The target is a bacterial DUF2591 domain-containing protein.

Target sequence: MQNILVQTTKFPHVPEGDLERNNGSPGSAFAIWLSQKLSAMGLSCDEVCQEDYGWGFWIKSKEHTIWICVSYAADEDEDGKAISKPDSEPADWFVSVNFEDPMLLLKPWQWGRFKTGGEEQRRIASLLLDALQAEPEITVVRIE

Starting minibinder sequence: MKKLTDFEKRLLRIFIRKVRRYRQGKVTRESLQRATRRVHSRFGGRFDLRDIFSDAGLEALEELLRQ

Co-folded model of the target and the binder:
Amino acid sequence: MQNILVQTTKFPHVPEGDLERNNGSPGSAFAIWLSQKLSAMGLSCDEVCQEDYGWGFWIKSKEHTIWICVSYAADEDEDGKAISKPDSEPADWFVSVNFEDPMLLLKPWQWGRFKTGGEEQRRIASLLLDALQAEPEITVVRIE
Amino acid sequence: MKKLTDFEKRLLRIFIRKVRRYRQGKVTRESLQRATRRVHSRFGGRFDLRDIFSDAGLEALEELLRQ
Repeated sequence: MQNILVQTTKFPHVPEGDLERNNGSPGSAFAIWLSQKLSAMGLSCDEVCQEDYGWGFWIKSKEHTIWICVSYAADEDEDGKAISKPDSEPADWFVSVNFEDPMLLLKPWQWGRFKTGGEEQRRIASLLLDALQAEPEITVVRIE
Repeated sequence: MKKLTDFEKRLLRIFIRKVRRYRQGKVTRESLQRATRRVHSRFGGRFDLRDIFSDAGLEALEELLRQ
């Protein structure tokens, strides 16, 4: 499991962030809430930061770095900016989880970590799904 | 090749837009390099990414979005 589609009214989805760095993607409140939930479950979550498809944070777990990102699932205008629904309507969000370690490709003696990183990513993805399913205002729509 | 998930299509759509904006001078090289590494990491084994900055390469990626 690498991606969970959810629907919720819990988080604002107005455009935010830098157009170049973030494409005006909403989701900082969702990412912050999620990092706090996962931290309360014992995961080591780093500070939330911008990406060009949403807002995310790193989880350091054992020898691995796992990337969590929330991405507002909306139509986009000609400039790539999200066309926001009214806040009163449920919004769709992708919540992704990936083992990402950009330096690992430069360390061939550690390439076994691609497998063990995948295993840790699956464990964290299960905890992520638990946190989302526990929230009554969030509906899990699909798992990819 | 397998059909892309909705999330994978979103990532590619965002990437294609960033390449086009880079060609227009509206995106820094660092921002494009970061996005390219993410696409390569997520899709490198499923697509030929060697020529993603040409018109032909971008059209190939756009064709995948239509599937």

All structures here are computed models, and the binding outcomes are predictions drawn from them rather than measurements.

## Design 1: position 17

The edit is R to K at position 17, in the binder's first helix, where arginine forms a salt bridge with target E76 and rests against target G80. Does it damage predicted binding?

Result: It doesn't; predicted binding is about the same, and the starting sequence remains the working design. The lysine only grazes target N23, which suggests that the salt bridge from this position contributes little.

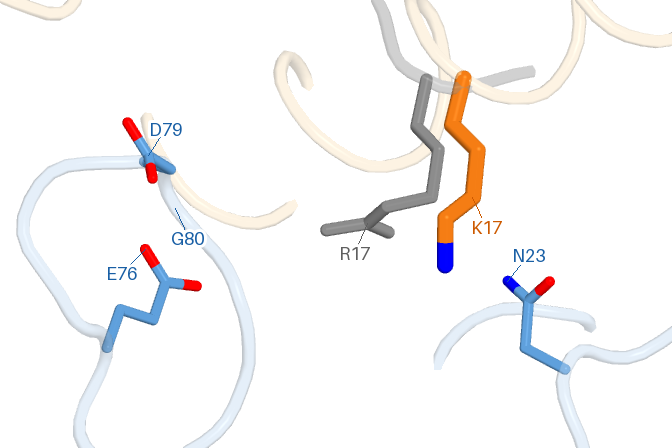
R to K at position 17, with the old side chain in gray, the new one in orange, and target N23, E76, D79 and G80 in blue. These views use one predicted model apiece and draw its polar contacts as dashes; the text follows the consensus of the predictions, so the two can differ.

## Design 2: position 14

Binder I14, in the first helix, lies against target D52 and Y53. With I to F at position 14, is the variant predicted to be a stronger or weaker binder than the working design?

Result: Stronger in the model, and the edit is carried forward. The phenylalanine keeps those neighbours and also reaches target E76. Elsewhere, binder R21 gains a hydrogen bond to the backbone of target E20, and binder R38 meets target W67. The broad ring probably covers this patch more fully than isoleucine can.

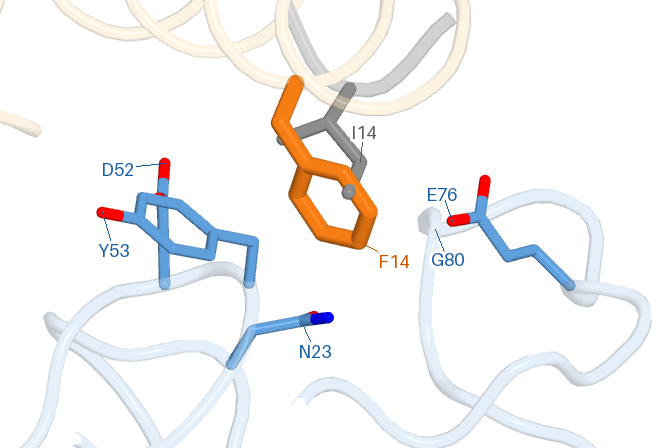
I to F at position 14, beside target N23, D52, Y53 and E76.

## Design 3: positions 10 and 42

In the first helix, binder R10 hydrogen-bonds to target S71 and the Y72 backbone, pairs with target E76 and touches target F94. In the second, binder R42 touches target N98 and pairs with target E100. How do R to F at position 10 and R to Y at position 42 affect the computed favourability of binding?

Result: Computed favourability goes up, and both edits join the working design. Binder F10 sits against target Y53, S71 and F94, while binder Y42 lies along target Q2 and N98 and hydrogen-bonds with Q2. Binder S41 gains a hydrogen bond to the backbone of target F99. Aromatic packing seems to outweigh the lost salt bridges, though neither edit can be credited alone.

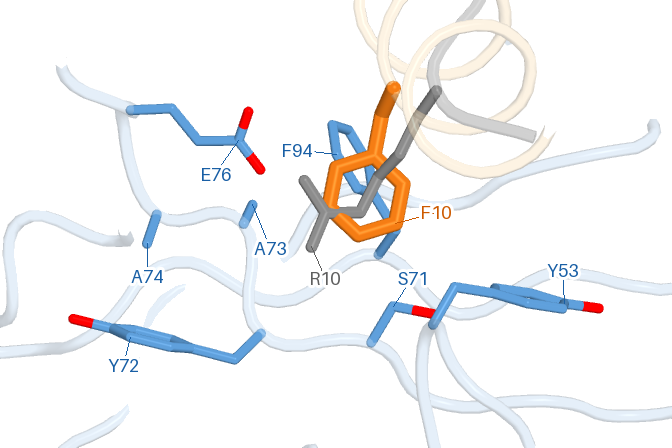
R to F at position 10, among target Y53, S71, Y72, E76 and F94.

## Design 4: position 18

Binder K18, in the first helix, forms a salt bridge with target D52. Which better describes the prediction for K to I at position 18: a stronger binder than the working design, or a weaker one?

Result: A weaker one is predicted, so K18 stays. The isoleucine still touches target D52 but cannot balance its negative charge, which is the likely cost. A new salt bridge between binder R34 and target E51 does not make up the difference.

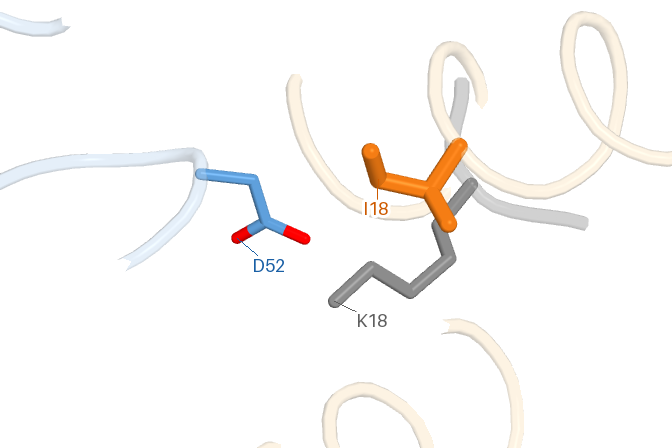
K to I at position 18, next to target D52.

## Design 5: position 46

Binder R46 sits in a loop and only brushes target Q2. How would R to Q at position 46 change the modelled interaction?

Result: It likely wouldn't change its predicted strength, and the edit is not kept. The glutamine has no lasting contact with the target, and binder Y42 loses its backbone hydrogen bond to target Q2. Position 46 appears too peripheral to matter much.

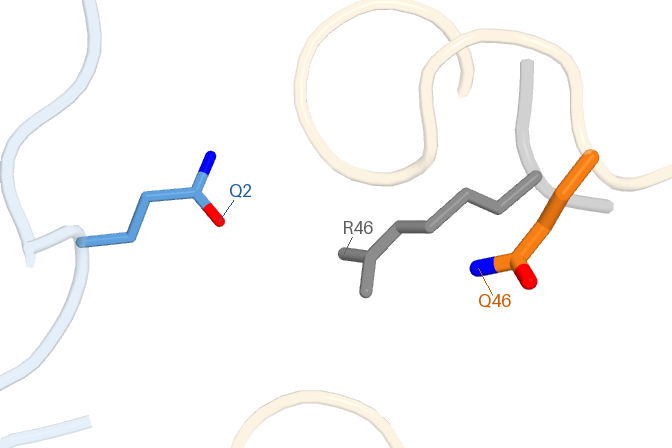
R to Q at position 46, near target Q2.

## Design 6: positions 54 and 65

Neither binder S54, in a loop, nor binder L65, in the third helix, is in regular contact with the target. Do S to E at position 54 and L to I at position 65 improve predicted binding?

Result: Yes, predicted binding improves, and both edits are carried forward. The new side chains also stay off the target, although binder R17 gains a hydrogen bond to the backbone of target G80. The contacts do not clearly explain the gain, and the two edits cannot be separated.

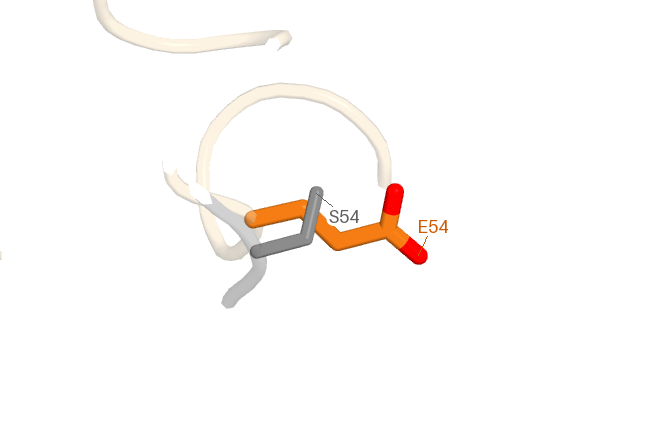
S to E at position 54, with no target residue close enough to draw.

## Design 7: position 38

From the second helix, binder R38 forms salt bridges with target E51 and E100 and leans on target Y53 and W67. Does R to G at position 38 damage predicted binding?

Result: It does; predicted binding suffers greatly, and R38 stays. The model finds no reliable placement for this binder, so new contacts cannot be described. Glycine removes the charge and the packing surface together, and it may also loosen the helix.

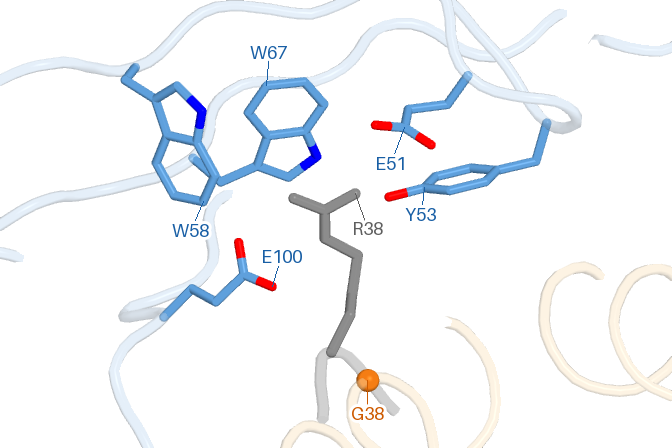
R to G at position 38, with target E51, Y53, W58, W67 and E100.

## Design 8: position 38

The edit is R to Y at position 38, replacing the same arginine that links target E51 and E100. Is this variant expected to bind more strongly or more weakly than the working design?

Result: Far more weakly, by prediction, and the edit is dropped. The tyrosine contacts target Y53, W67 and N98 and hydrogen-bonds to target S96, but the salt bridges are gone. Binder L11 also loses touch with target Y53. Filling the space is apparently no substitute for a positive charge between these glutamates.

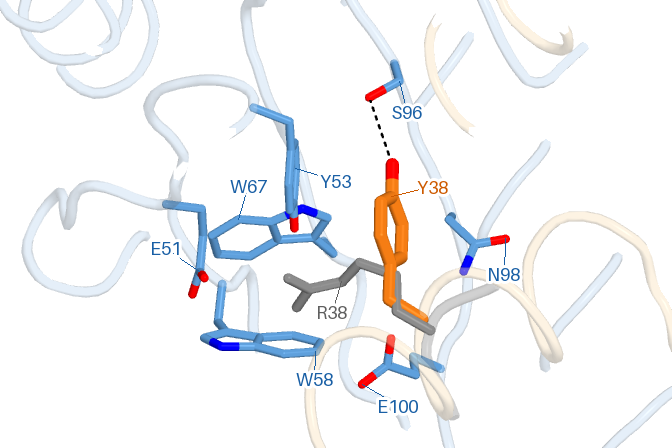
R to Y at position 38, among target E51, Y53, W67, S96, N98 and E100.

## Design 9: position 47

Binder F47 is a loop residue with no persistent target contact. How is the computed favourability of binding affected by F to V at position 47?

Result: It goes up in the model, and V47 enters the working design. The valine does not engage the target either, so contacts leave the improvement unexplained. An effect on the binder's own shape is possible.

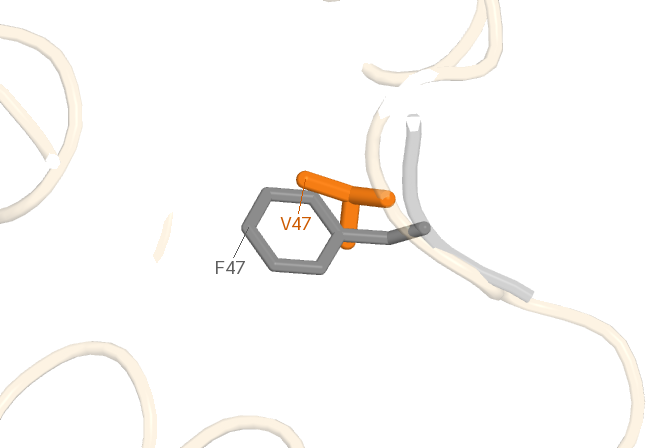
F to V at position 47, with no target residue near enough to show.

## Design 10: position 42

Binder Y42, in the second helix, rests on target Q2 and N98, and its backbone hydrogen-bonds to Q2. Which better describes the prediction for Y to L at position 42: a stronger binder or a weaker one?

Result: A much weaker one is predicted, so Y42 stays. The leucine touches target M1 instead, and the binder shifts on the target. Binder F10 loses target Y53, and binder R38 loses its salt bridge to target E51. The tyrosine may therefore help seat both helices.

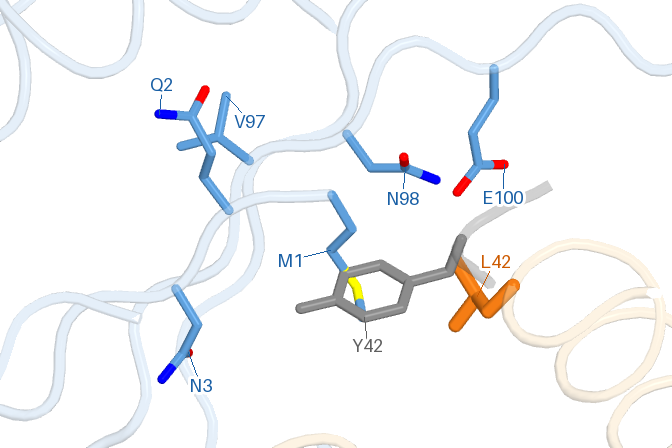
Y to L at position 42, near target M1, Q2, N3 and N98.

## Design 11: positions 10 and 14

Along the first helix, binder F10 contacts target Y53, S71 and F94, and binder F14 contacts target N23, D52 and Y53. How would F to Y at position 10 with F to I at position 14 change the modelled interaction?

Result: They would sharply weaken it in the model, and neither is kept. Binder Y10 retains its neighbours and adds a hydrogen bond to the backbone of target Y53, while binder I14 falls short of target N23. Undoing the gain of design 2 probably accounts for some of the loss; the effect of the added hydroxyl is not isolated.

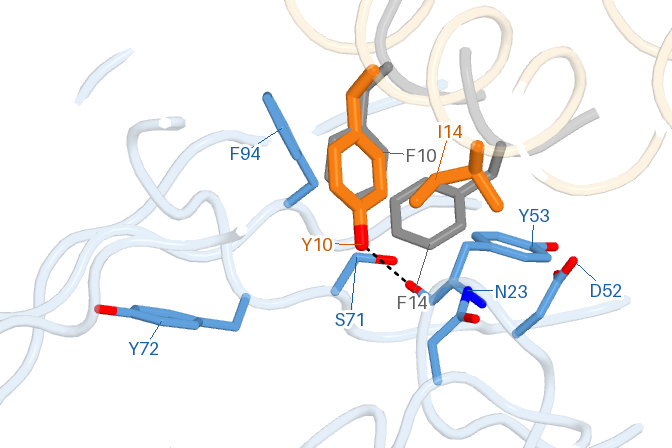
F to Y at position 10 and F to I at position 14, with target N23, D52, Y53, S71 and F94.

## Design 12: positions 7 and 14

Binder F7, early in the first helix, lies on the target's strand residues N3, F94 and S96. Binder F14 covers target N23, D52 and Y53. Do F to L at position 7 and F to V at position 14 improve predicted binding?

Result: No, they make predicted binding far worse, and both phenylalanines stay. Binder L7 trades target S96 for M1, and binder V14 no longer reaches target N23. The smaller side chains probably cover the surface less well, though the loss cannot be divided between them.

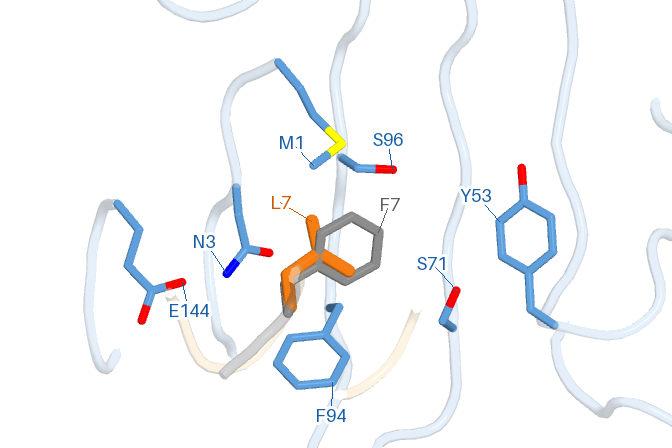
F to L at position 7, beside target M1, N3, F94 and S96.

## Design 13: position 34

Binder R34, in the second helix, forms a salt bridge with target E51. Does R to N at position 34 damage predicted binding?

Result: It doesn't; predicted binding holds about level, and the working design keeps R34. The asparagine makes no consistent target contact. This salt bridge seems dispensable, perhaps because binder R38 already pairs with target E51.

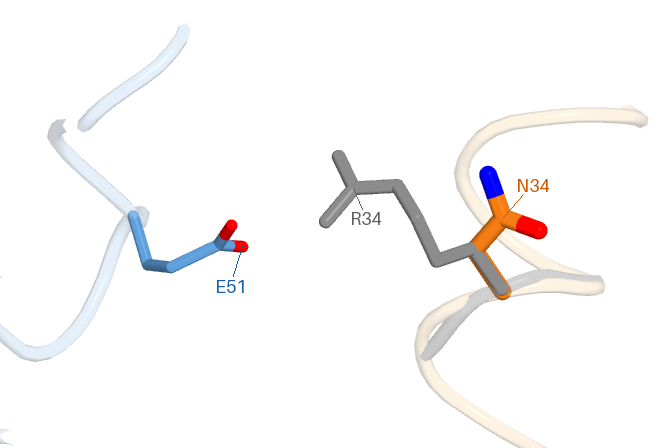
R to N at position 34, near target E51.

## Design 14: positions 7 and 40

Binder F7 rests on target N3, F94 and S96, whereas binder H40, in the second helix, has no settled target contact. With F to M at position 7 and H to F at position 40, is predicted binding stronger or weaker?

Result: Much weaker in the model, and both edits are discarded. Binder M7 touches target N3, Y53 and F94 but misses S96, and binder F40 stays off the interface. The binder moves, and its R38 loses target E51 and W67. Removing the ring at position 7 is a plausible cause, but position 40 may contribute.

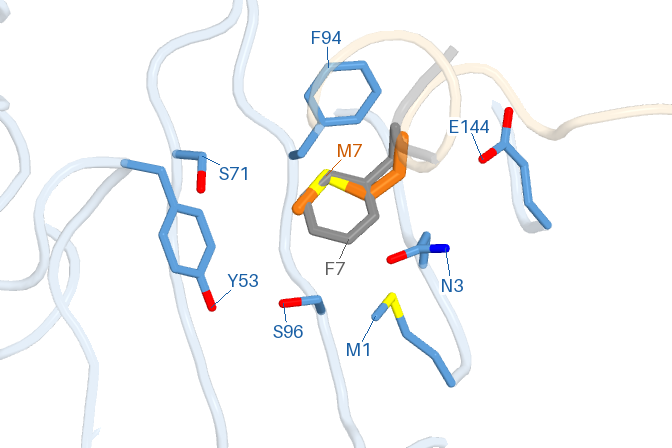
F to M at position 7, among target N3, Y53, F94 and S96.

## Design 15: positions 11 and 42

Binder L11, in the first helix, touches target Y53, and binder Y42 lies against target Q2 and N98. How do L to I at position 11 and Y to Q at position 42 affect the computed favourability of binding?

Result: Computed favourability goes down, and the working design is unchanged. Binder I11 still meets target Y53, but binder Q42 only skims target Q2 and N98, and binder R38 loses its pairing with target E51. Lost tyrosine packing would fit design 10, although this pair of edits does not isolate it.

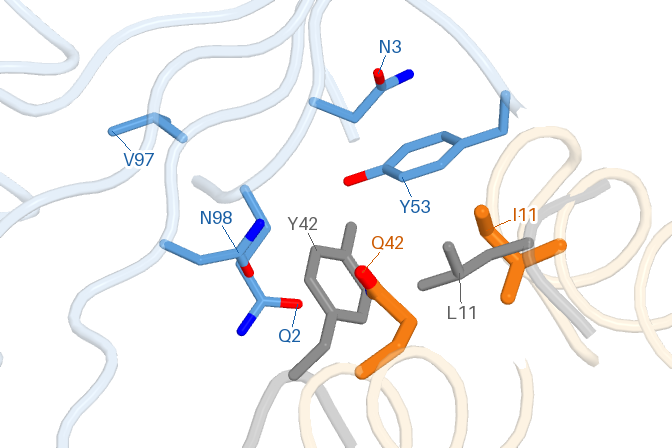
Y to Q at position 42 and L to I at position 11, with target Q2, Y53 and N98.

## Design 16: positions 34 and 41

In the second helix, binder R34 pairs with target E51, and binder S41 hydrogen-bonds to target N98 and the F99 backbone. Which better describes the prediction for R to E at position 34 with S to L at position 41: a stronger binder or a weaker one?

Result: A far weaker one is predicted, and neither edit is kept. Binder E34 puts a negative charge near target E51, while binder L41 touches target E100 without the serine's hydrogen bonds. Since design 13 tolerates losing R34, the likelier causes are charge repulsion, the replacement of serine, or both.

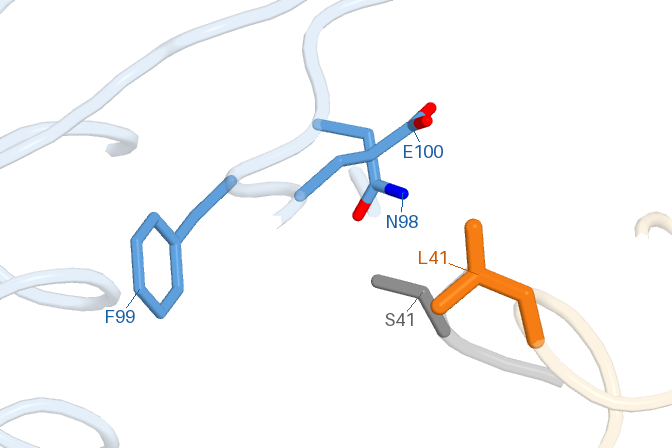
S to L at position 41, beside target N98, F99 and E100.

## Design 17: position 7

The only edit is F to I at position 7, where the ring contacts target N3, F94 and S96. How would it change the modelled interaction?

Result: It would greatly weaken the modelled interaction, so F7 stays. The isoleucine keeps target N3 and F94 but not S96. Binder F10 also loses target Y53, and binder S41 loses its hydrogen bond to target F99. Hydrophobicity alone seems insufficient here; the ring's reach and flat shape probably matter.

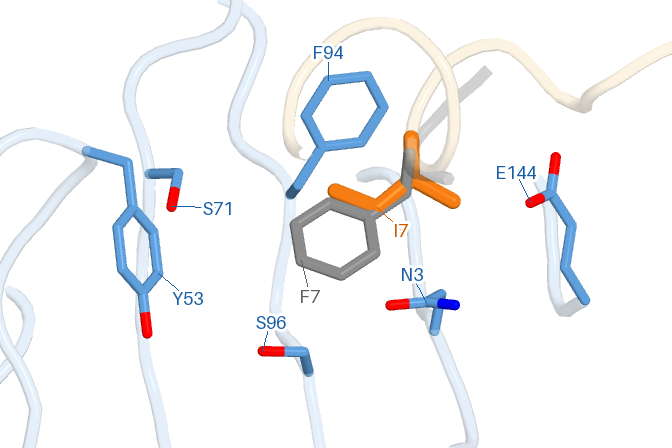
F to I at position 7, with target N3, Y53, F94 and S96.

## Design 18: position 7

The edit is F to N at position 7, again replacing the ring that lies across target N3, F94 and S96. Does it improve predicted binding?

Result: No, predicted binding is much worse, and the edit is dropped. The asparagine touches target N3 and F94, and binder Y42 loses its packing against target Q2. Like leucine, methionine and isoleucine, this small polar side chain misses target S96, which supports the inference that the site favours a ring.

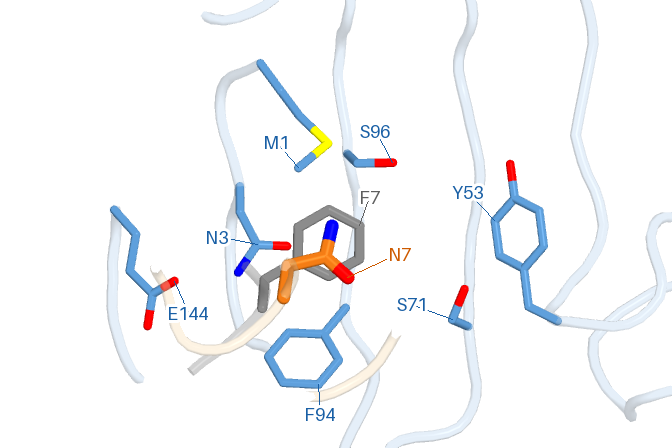
F to N at position 7, near target N3, F94 and S96.

## Design 19: positions 6 and 38

Binder D6, at the start of the first helix, touches target F94, pairs with target R142 and sits near the like-charged target E144. Binder R38 bridges target E51 and E100 beside Y53 and W67. Do D to P at position 6 and R to L at position 38 damage predicted binding?

Result: They do; predicted binding suffers badly, and neither is kept. Binder P6 retains only target F94, and binder L38 touches target Y53 and N98. Neither can form a salt bridge. Losing R38 could be enough, given designs 7 and 8, so the proline's own effect is unknown.

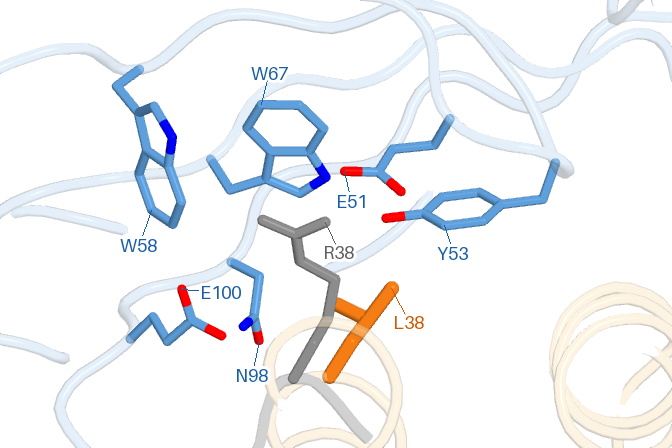
R to L at position 38, among target E51, Y53, W67, N98 and E100.

## The overall best design

Design 9 is the best overall and is predicted to bind far better than the start, with a confidently modelled interface. It carries R to F at position 10, I to F at position 14, R to Y at position 42, F to V at position 47, S to E at position 54 and L to I at position 65.

Final sequence: MKKLTDFEKFLLRFFIRKVRRYRQGKVTRESLQRATRRVHSYFGGRVDLRDIFEDAGLEALEELIRQ

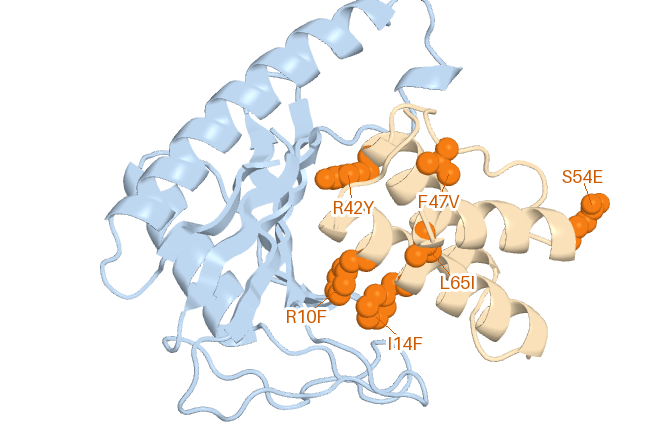
The final complex, with the target in pale blue, the binder in pale orange and the side chains that differ from the start as orange spheres.

## What does this target want from a binder?

The predictions favour an aromatic face on the binder's first helix: F7 over target N3, F94 and S96, F10 against target Y53, S71 and F94, and F14 beside target N23, D52 and Y53. On the second helix they favour Y42 against target Q2 and N98, and possibly a small hydrogen-bonding residue at position 41. Binder V47, and E54 with I65, also help in the models without steadily touching the target.

Positive charge is favoured at particular places: binder R38 between target E51 and E100, and binder K18 beside target D52. The salt bridges from binder positions 17 and 34 appear dispensable. The predictions argue against non-aromatic replacements at binder positions 7, 14 and 42, against uncharged residues at 18 and 38, and, less certainly, against a negative charge at 34, next to target E51.